User: The target is mouse cyclin-dependent kinase inhibitor 3.

Target sequence: MKPPISIQASEFDSSDEEPVDEEQTPIQISWLPLSRVNCSQFLGLCALPGCKFKDVRRNIQKDTEELKSYGIQDVFVFCTRGELSKYRVPNLLDLYQQYGIVTHHHPIPDGGTPDIGSCWEIMEELATCLKNNRKTLIHCYGGLGRSCLAACLLLYLSDSISPQQAIDSLRDVRGSGAIQTIKQYNYLHEFRDKLAAYLSSRDSLSRSVSR

Starting minibinder: SNLSPEEEERRRERQERLVDRIARYLRERQRRGPQDPERDRRIEETIIEQLRETQLRERYREFLLSSARWFAEETRDEDFRRFLERAIRVLEAQ

Computed backbone of the complex, before any changes:
Amino acid sequence: MKPPISIQASEFDSSDEEPVDEEQTPIQISWLPLSRVNCSQFLGLCALPGCKFKDVRRNIQKDTEELKSYGIQDVFVFCTRGELSKYRVPNLLDLYQQYGIVTHHHPIPDGGTPDIGSCWEIMEELATCLKNNRKTLIHCYGGLGRSCLAACLLLYLSDSISPQQAIDSLRDVRGSGAIQTIKQYNYLHEFRDKLAAYLSSRDSLSRSVSR
Amino acid sequence: SNLSPEEEERRRERQERLVDRIARYLRERQRRGPQDPERDRRIEETIIEQLRETQLRERYREFLLSSARWFAEETRDEDFRRFLERAIRVLEAQ
Repeated sequence: MKPPISIQASEFDSSDEEPVDEEQTPIQISWLPLSRVNCSQFLGLCALPGCKFKDVRRNIQKDTEELKSYGIQDVFVFCTRGELSKYRVPNLLDLYQQYGIVTHHHPIPDGGTPDIGSCWEIMEELATCLKNNRKTLIHCYGGLGRSCLAACLLLYLSDSISPQQAIDSLRDVRGSGAIQTIKQYNYLHEFRDKLAAYLSSRDSLSRSVSR
Repeated sequence: SNLSPEEEERRRERQERLVDRIARYLRERQRRGPQDPERDRRIEETIIEQLRETQLRERYREFLLSSARWFAEETRDEDFRRFLERAIRVLEAQ
């Protein structure tokens, strides 16, 4: 990522002073078509709104207003609370709520994967949003690794698509940085087996122990 | 391999870190473009050496191949494409 300006990250805090109305580029949302899995909806993916880190300095209010203006009704956030604090948006989830955006906060470690139970919850919530024709957005920090993994898993739940086809679809929409770690790559390929084992074990009360 | 389960796990973890480090370099190099050609060349030569010296697990090899092929199609940087083609050949030869 090219820095938009030559400001060191340590100088971001000093920019909290009363600024002139700043121009910033519109938030970049990639819209993943779901036609490949016989769904007429699109799923949005973007980088972290309002992010302030190193040379990136975005306005959280303007970004959230822009999401609202696109008609976003539901947002899935994979950042941990620590990441939200690190990137200077600890109040982002509260702000979404103030704008009437339904927020699904499912923290996943950067470069990592969700546990299978949490993953199933994410898939069920996504499916419900899409079934109800809600305009839905996913983001993490970069809108690449964790967000693209979740989108790939949603596509892969269809028996008509392979893991590689899911990855290719996300690469077409978000670029070459989709799926960033070998752990995420393995998770996608192993997902159906992991899910089958998880669902089988739920009949035995295993959910009360595995936390 | 005649490694104990613990030794095999450590070997797997080392390969995982190697693969993720290479993948991160590819992404960053594509995003930023050429900035320091001599440093980039040294890093890229080190990567080629590591790939030649390491028999990667099949899934790890597939991940790097998938990534490298995508970047090779996308890039307009001839030096980077040439490096990617070298990496692909080494990975395919495994």

Nothing here is measured; all structures and effects on binding are a model's predictions.

The first step changes the binder by F63L+E74H. What is the verdict?

Model: Strongly detrimental, by prediction. In the starting design, our template, F63 on helix 3 rests against target T181, I182 and Y185, while binder E74 has no lasting contact. The variant cannot be placed on the target with confidence. Leucine may cover that largely nonpolar patch less well than a flat ring, though the two changes cannot be separated.

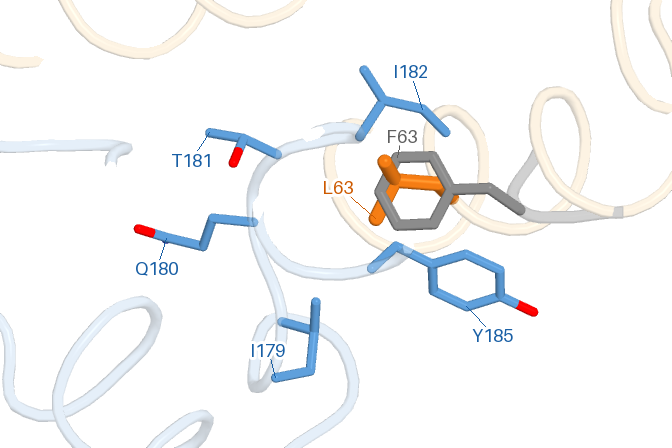
F63L beside target T181, I182 and Y185, with the old side chain gray, the new one orange and target residues blue. Dashes in these pictures mark polar contacts in a single prediction; some don't hold up in repeat predictions, and the text doesn't count them.

User: Say whether R59N+F63V raises binding.

Model: It doesn't; predicted binding falls sharply. Binder R59, on helix 3, lies along target Y185, N186 and H189 and hydrogen-bonds to N186, next to the patch F63 covers. Both replacements are shorter, and no reliable binding arrangement emerges. Lost reach is a plausible cause, and neither asparagine nor valine favors a helix.

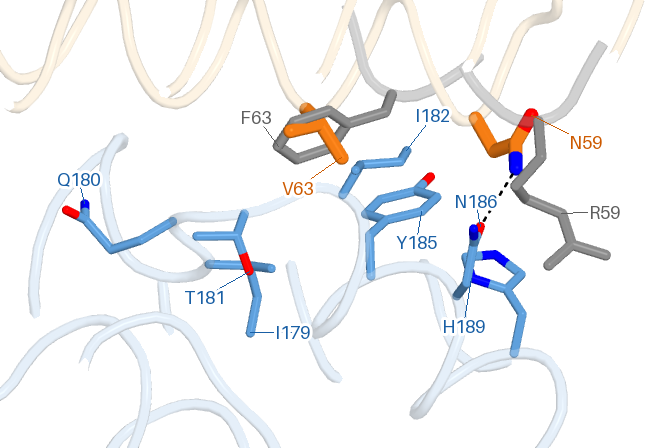
R59N+F63V with target T181, I182, Y185, N186 and H189.

User: Would ordering V90I give me a better binder than I have now?

Model: No, the model expects an equivalent binder. Position 90 is on binder helix 4, where neither valine nor the slightly larger isoleucine keeps contact with the target. The template stays.

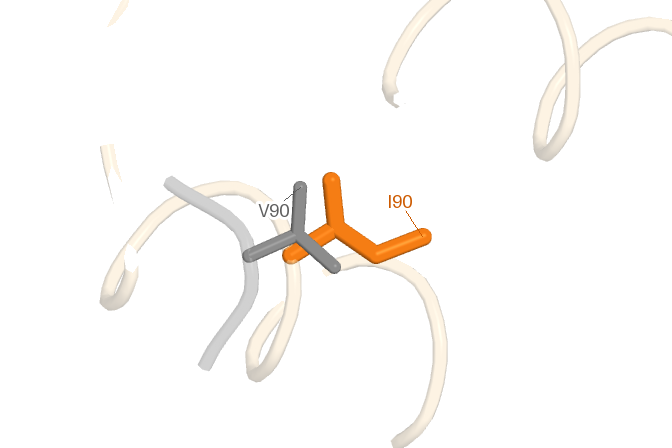
V90I, with no target residue near enough to draw.

User: Verdict on R27L+R31M?

Model: Predicted to be very detrimental. On binder helix 1, R27 lies against target G177 and Q180 and hydrogen-bonds to the Q180 backbone. Leucine keeps the packing without the bond, and binder D20 gains packing against target I182. Position 31 has no stable contact either way. Two positive charges also disappear, and the contacts don't establish what causes so large a drop.

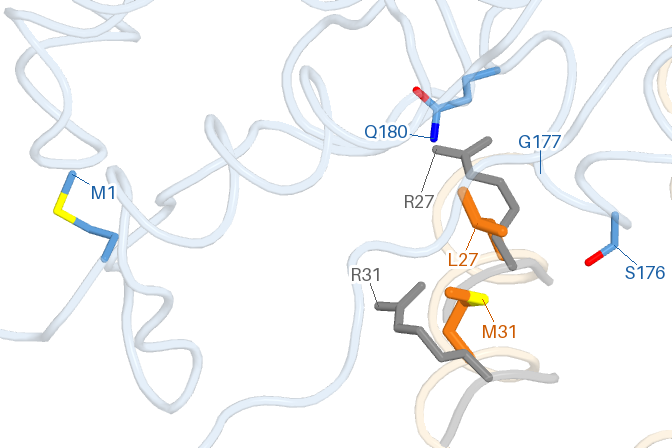
R27L+R31M with target S176, G177 and Q180.

User: Say whether R59S+Y60I raises binding.

Model: It doesn't; computed binding is flat. Serine gives up the arginine's hydrogen bond and only grazes target I182, Y185 and N186, while isoleucine at 60 meets I182 as tyrosine does. Elsewhere, binder D20 gains packing with target I182, and binder W70 both touches and hydrogen-bonds to target D168. These gains may offset the loss. Neither change is kept.

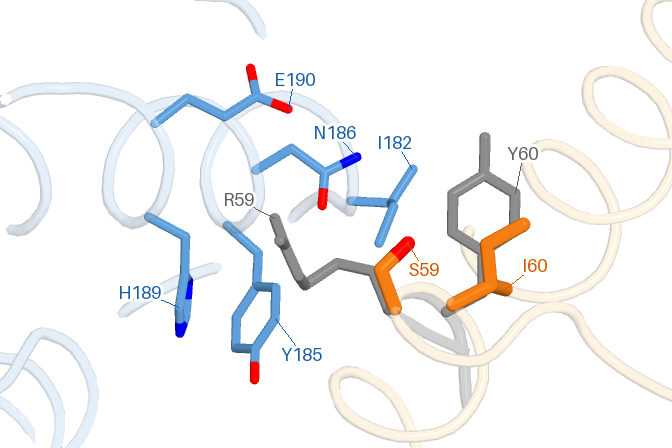
R59S+Y60I with target I182, Y185, N186 and H189.

User: Would ordering F63H give me a better binder?

Model: No, a far worse one is predicted. Histidine still meets target I182 and Y185 but loses T181. Binder R59 shifts from target H189 to E190, and binder D20 and R27 add contacts with target I182 and S176, respectively. This step isolates position 63 and suggests that a ring alone is not enough: the patch seems to prefer phenylalanine's larger, nonpolar one.

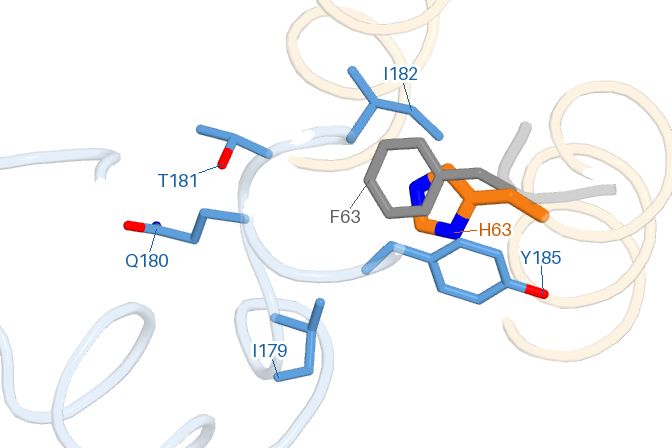
F63H with target T181, I182 and Y185.

User: Verdict on D20H+F63M+S66V?

Model: Heavily detrimental in the model. In the template, D20 on helix 1 touches target T181 and hydrogen-bonds to the I182 backbone, while S66 on helix 3 hydrogen-bonds to target R171. With both replaced and the F63 ring gone, the modelled complex is too uncertain to read contacts from. Valine cannot make serine's side-chain bond, but any of the three changes could contribute.

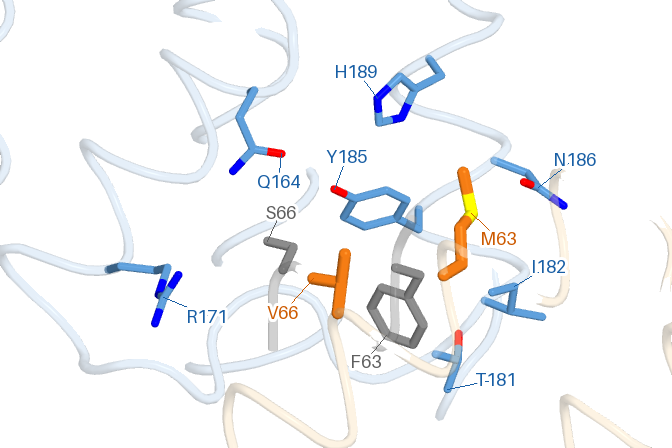
F63M+S66V with target Q164, R171, T181, I182 and Y185.

User: Say whether Y60A raises binding.

Model: It does, according to the prediction. Tyrosine at this helix 3 position presses against target I182, whereas alanine only brushes it. No new contact explains the gain. Perhaps the bulky ring crowds the interface, or alanine's strong preference for helices steadies the segment carrying binder R59 and F63. Y60A enters the template.

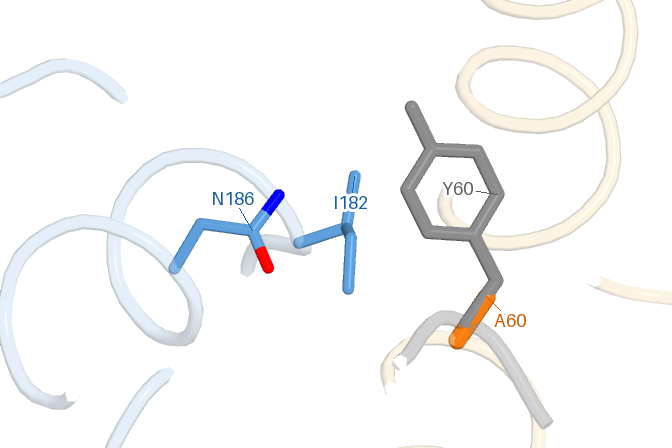
Y60A with target I182 and N186.

User: Would ordering R27F+S67T improve on what I have now?

Model: Yes, a better binder is expected. Phenylalanine at 27 keeps the contacts with target G177 and Q180 without the backbone hydrogen bond, so that bond appears dispensable. A flat ring may sit well against this glycine-containing loop. On binder helix 3, threonine at 67 preserves serine's hydrogen bond to target R171, and W70 gains contact with target D168. Neither change can take the credit alone, and both join the template.

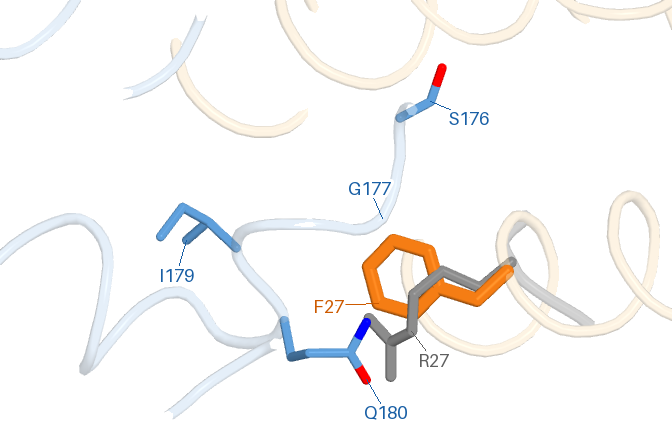
R27F with target S176, G177 and Q180.

User: Verdict on R57Y+T67L+F71N?

Model: Beneficial, as modelled. In a binder loop, R57 has no regular partner, while tyrosine there hydrogen-bonds to target N186. Leucine at 67 trades the bond to target R171 for packing against S176, and asparagine at 71 turns a packing contact with that serine into a hydrogen bond.

Binder F27 now reaches S176 too, although binder E74 loses a hydrogen bond to it and F63 loses a contact with target I179. Surrounding the small, polar serine with both packing and a polar partner may help, but the contributions aren't isolated. All three changes carry forward.

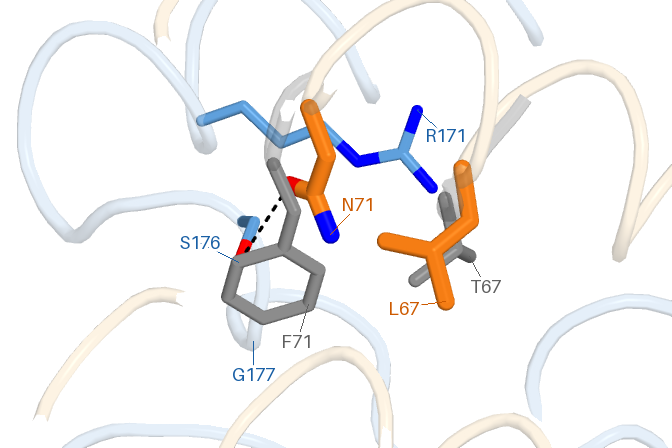
T67L+F71N with target R171, S176 and G177.

User: Say whether W70F+N71K raises binding.

Model: It doesn't; it lowers predicted binding. W70 on binder helix 3 spans target D168, R171, D172 and S176, while phenylalanine reaches only R171 and S176. Lysine at 71 still hydrogen-bonds to S176 and also lies against it. Binder F27 loses its S176 contact, and binder S66 its bond to target Q164. The smaller ring's reduced coverage is a plausible cause, though lysine may share the blame. The template stands.

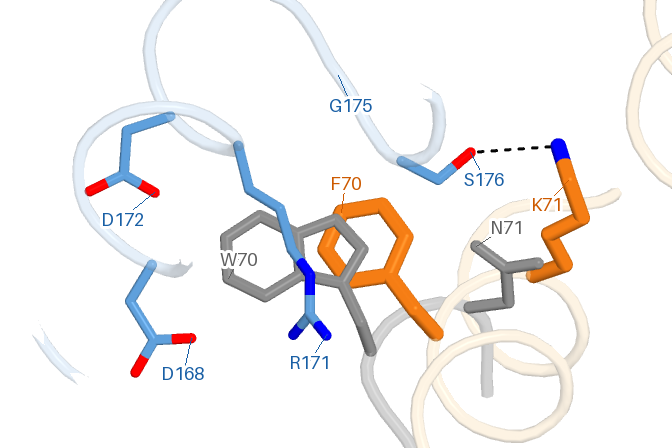
W70F+N71K with target D168, R171, D172 and S176.

User: Would ordering D36G+N71T give me a better binder?

Model: No, an equivalent one by prediction. Position 36, in a binder loop, has no persistent target contact before or after. Threonine at 71 loses the hydrogen bond and only skims target S176, which suggests that this bond is not essential. Binder W70 moves from target D168 and D172 to G175, and binder F63 picks up target I179. Neither change is adopted.

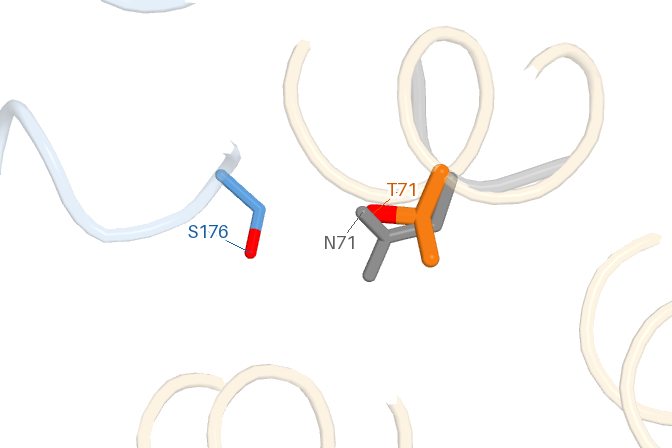
N71T with target S176.

User: Verdict on D20N?

Model: Neutral, as computed. On binder helix 1, asparagine touches target T181 and hydrogen-bonds to the I182 backbone just as aspartate does. Shape and hydrogen bonding therefore seem to matter more here than negative charge. The template keeps D20.

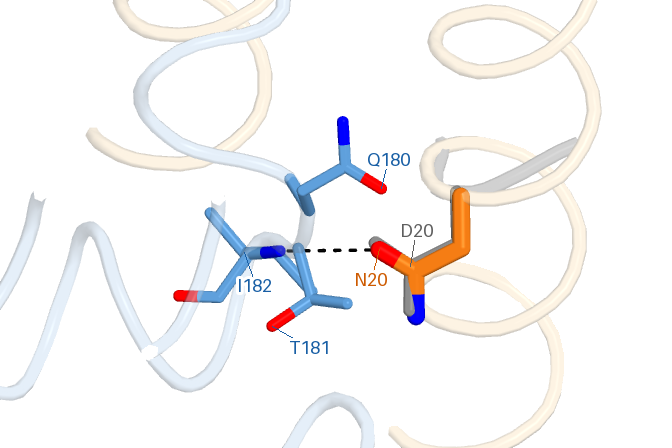
D20N with target Q180, T181 and I182.

User: Say whether R59Y+E62F raises binding.

Model: It doesn't; modelled binding drops. In the template, R59 lies along target Y185, N186 and H189, hydrogen-bonds to N186 and forms a salt bridge with E190. Tyrosine exchanges all that for contact with target I182. Binder position 62, also on helix 3, only grazes target Y185 either way. Binder Y57 loses its bond to N186, while binder R24 gains one to target Q180.

The lost polar contacts may matter, but R59S+Y60I is tolerated in the earlier template, so a poor fit of the new rings could matter as much as losing arginine. Both changes are set aside.

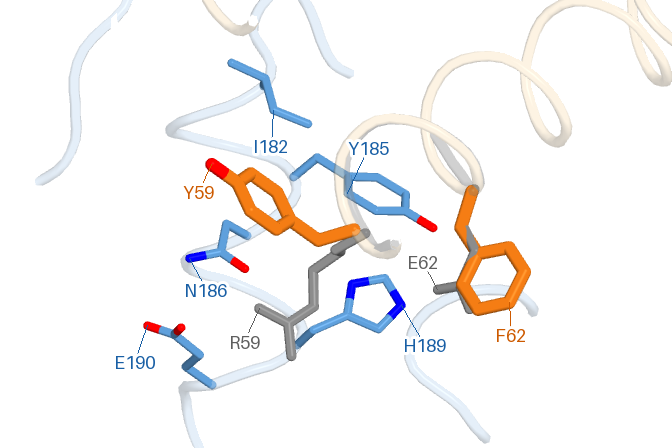
R59Y+E62F with target I182, Y185, N186, H189 and E190.

User: Would ordering F27M give me a better binder?

Model: No, the prediction is an equivalent binder. Methionine on helix 1 covers target S176, G177 and Q180 as phenylalanine does, so a flexible nonpolar chain can apparently stand in for the ring. Binder Q30 gains contact with S176, the backbone of binder S66 bonds to target R171, and binder W70 swaps target D168 and D172 for G175. F27 stays.

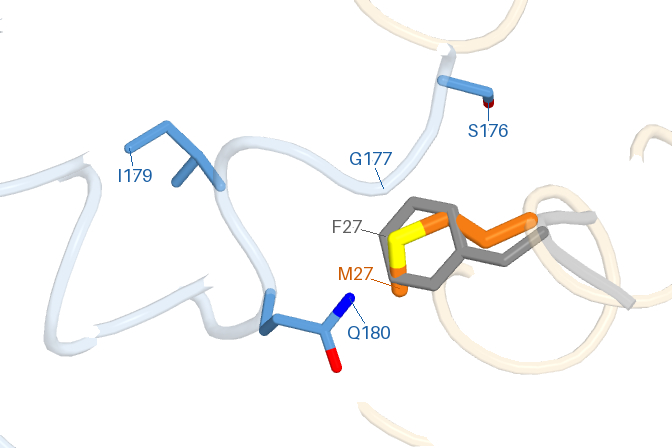
F27M with target S176, G177 and Q180.

User: Which design is best overall, and what does this target want from a binder?

Model: The best carries R27F+R57Y+Y60A+S67L+F71N relative to the start. It is predicted to bind far better, with a confidently modelled interface.

Its sequence: SNLSPEEEERRRERQERLVDRIARYLFERQRRGPQDPERDRRIEETIIEQLRETQLYERAREFLLSLARWNAEETRDEDFRRFLERAIRVLEAQ

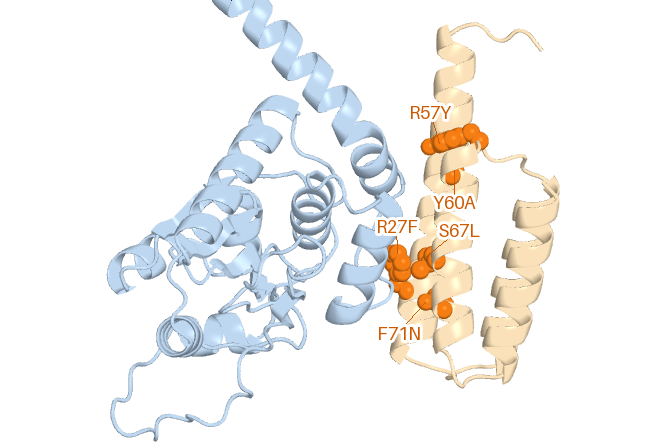
The whole final complex, with the target pale blue, the binder pale orange and side chains that differ from the start as orange spheres.

The predictions favor phenylalanine at binder position 63, against target T181, I182 and Y185. Every variant replacing it fares far worse, though only histidine is tried alone. They also favor tryptophan at 70, spread across target D168, R171, D172 and S176.

Along the target loop from S176 to Q180, they favor phenylalanine or methionine at binder position 27, leucine at 67, and asparagine or threonine at 71. Polar contacts complete the favored interface: aspartate or asparagine at 20 for the target's I182 backbone, tyrosine at 57 for its N186, arginine at 59 for its N186 and E190, and serine at 66 for its Q164 and R171. Several of these preferences rest on combined changes. Beside target I182, which binder E16 also touches, alanine is preferred to tyrosine at 60.

The predictions argue against smaller or polar replacements for binder F63, and against the pairs R27L+R31M, W70F+N71K and R59Y+E62F.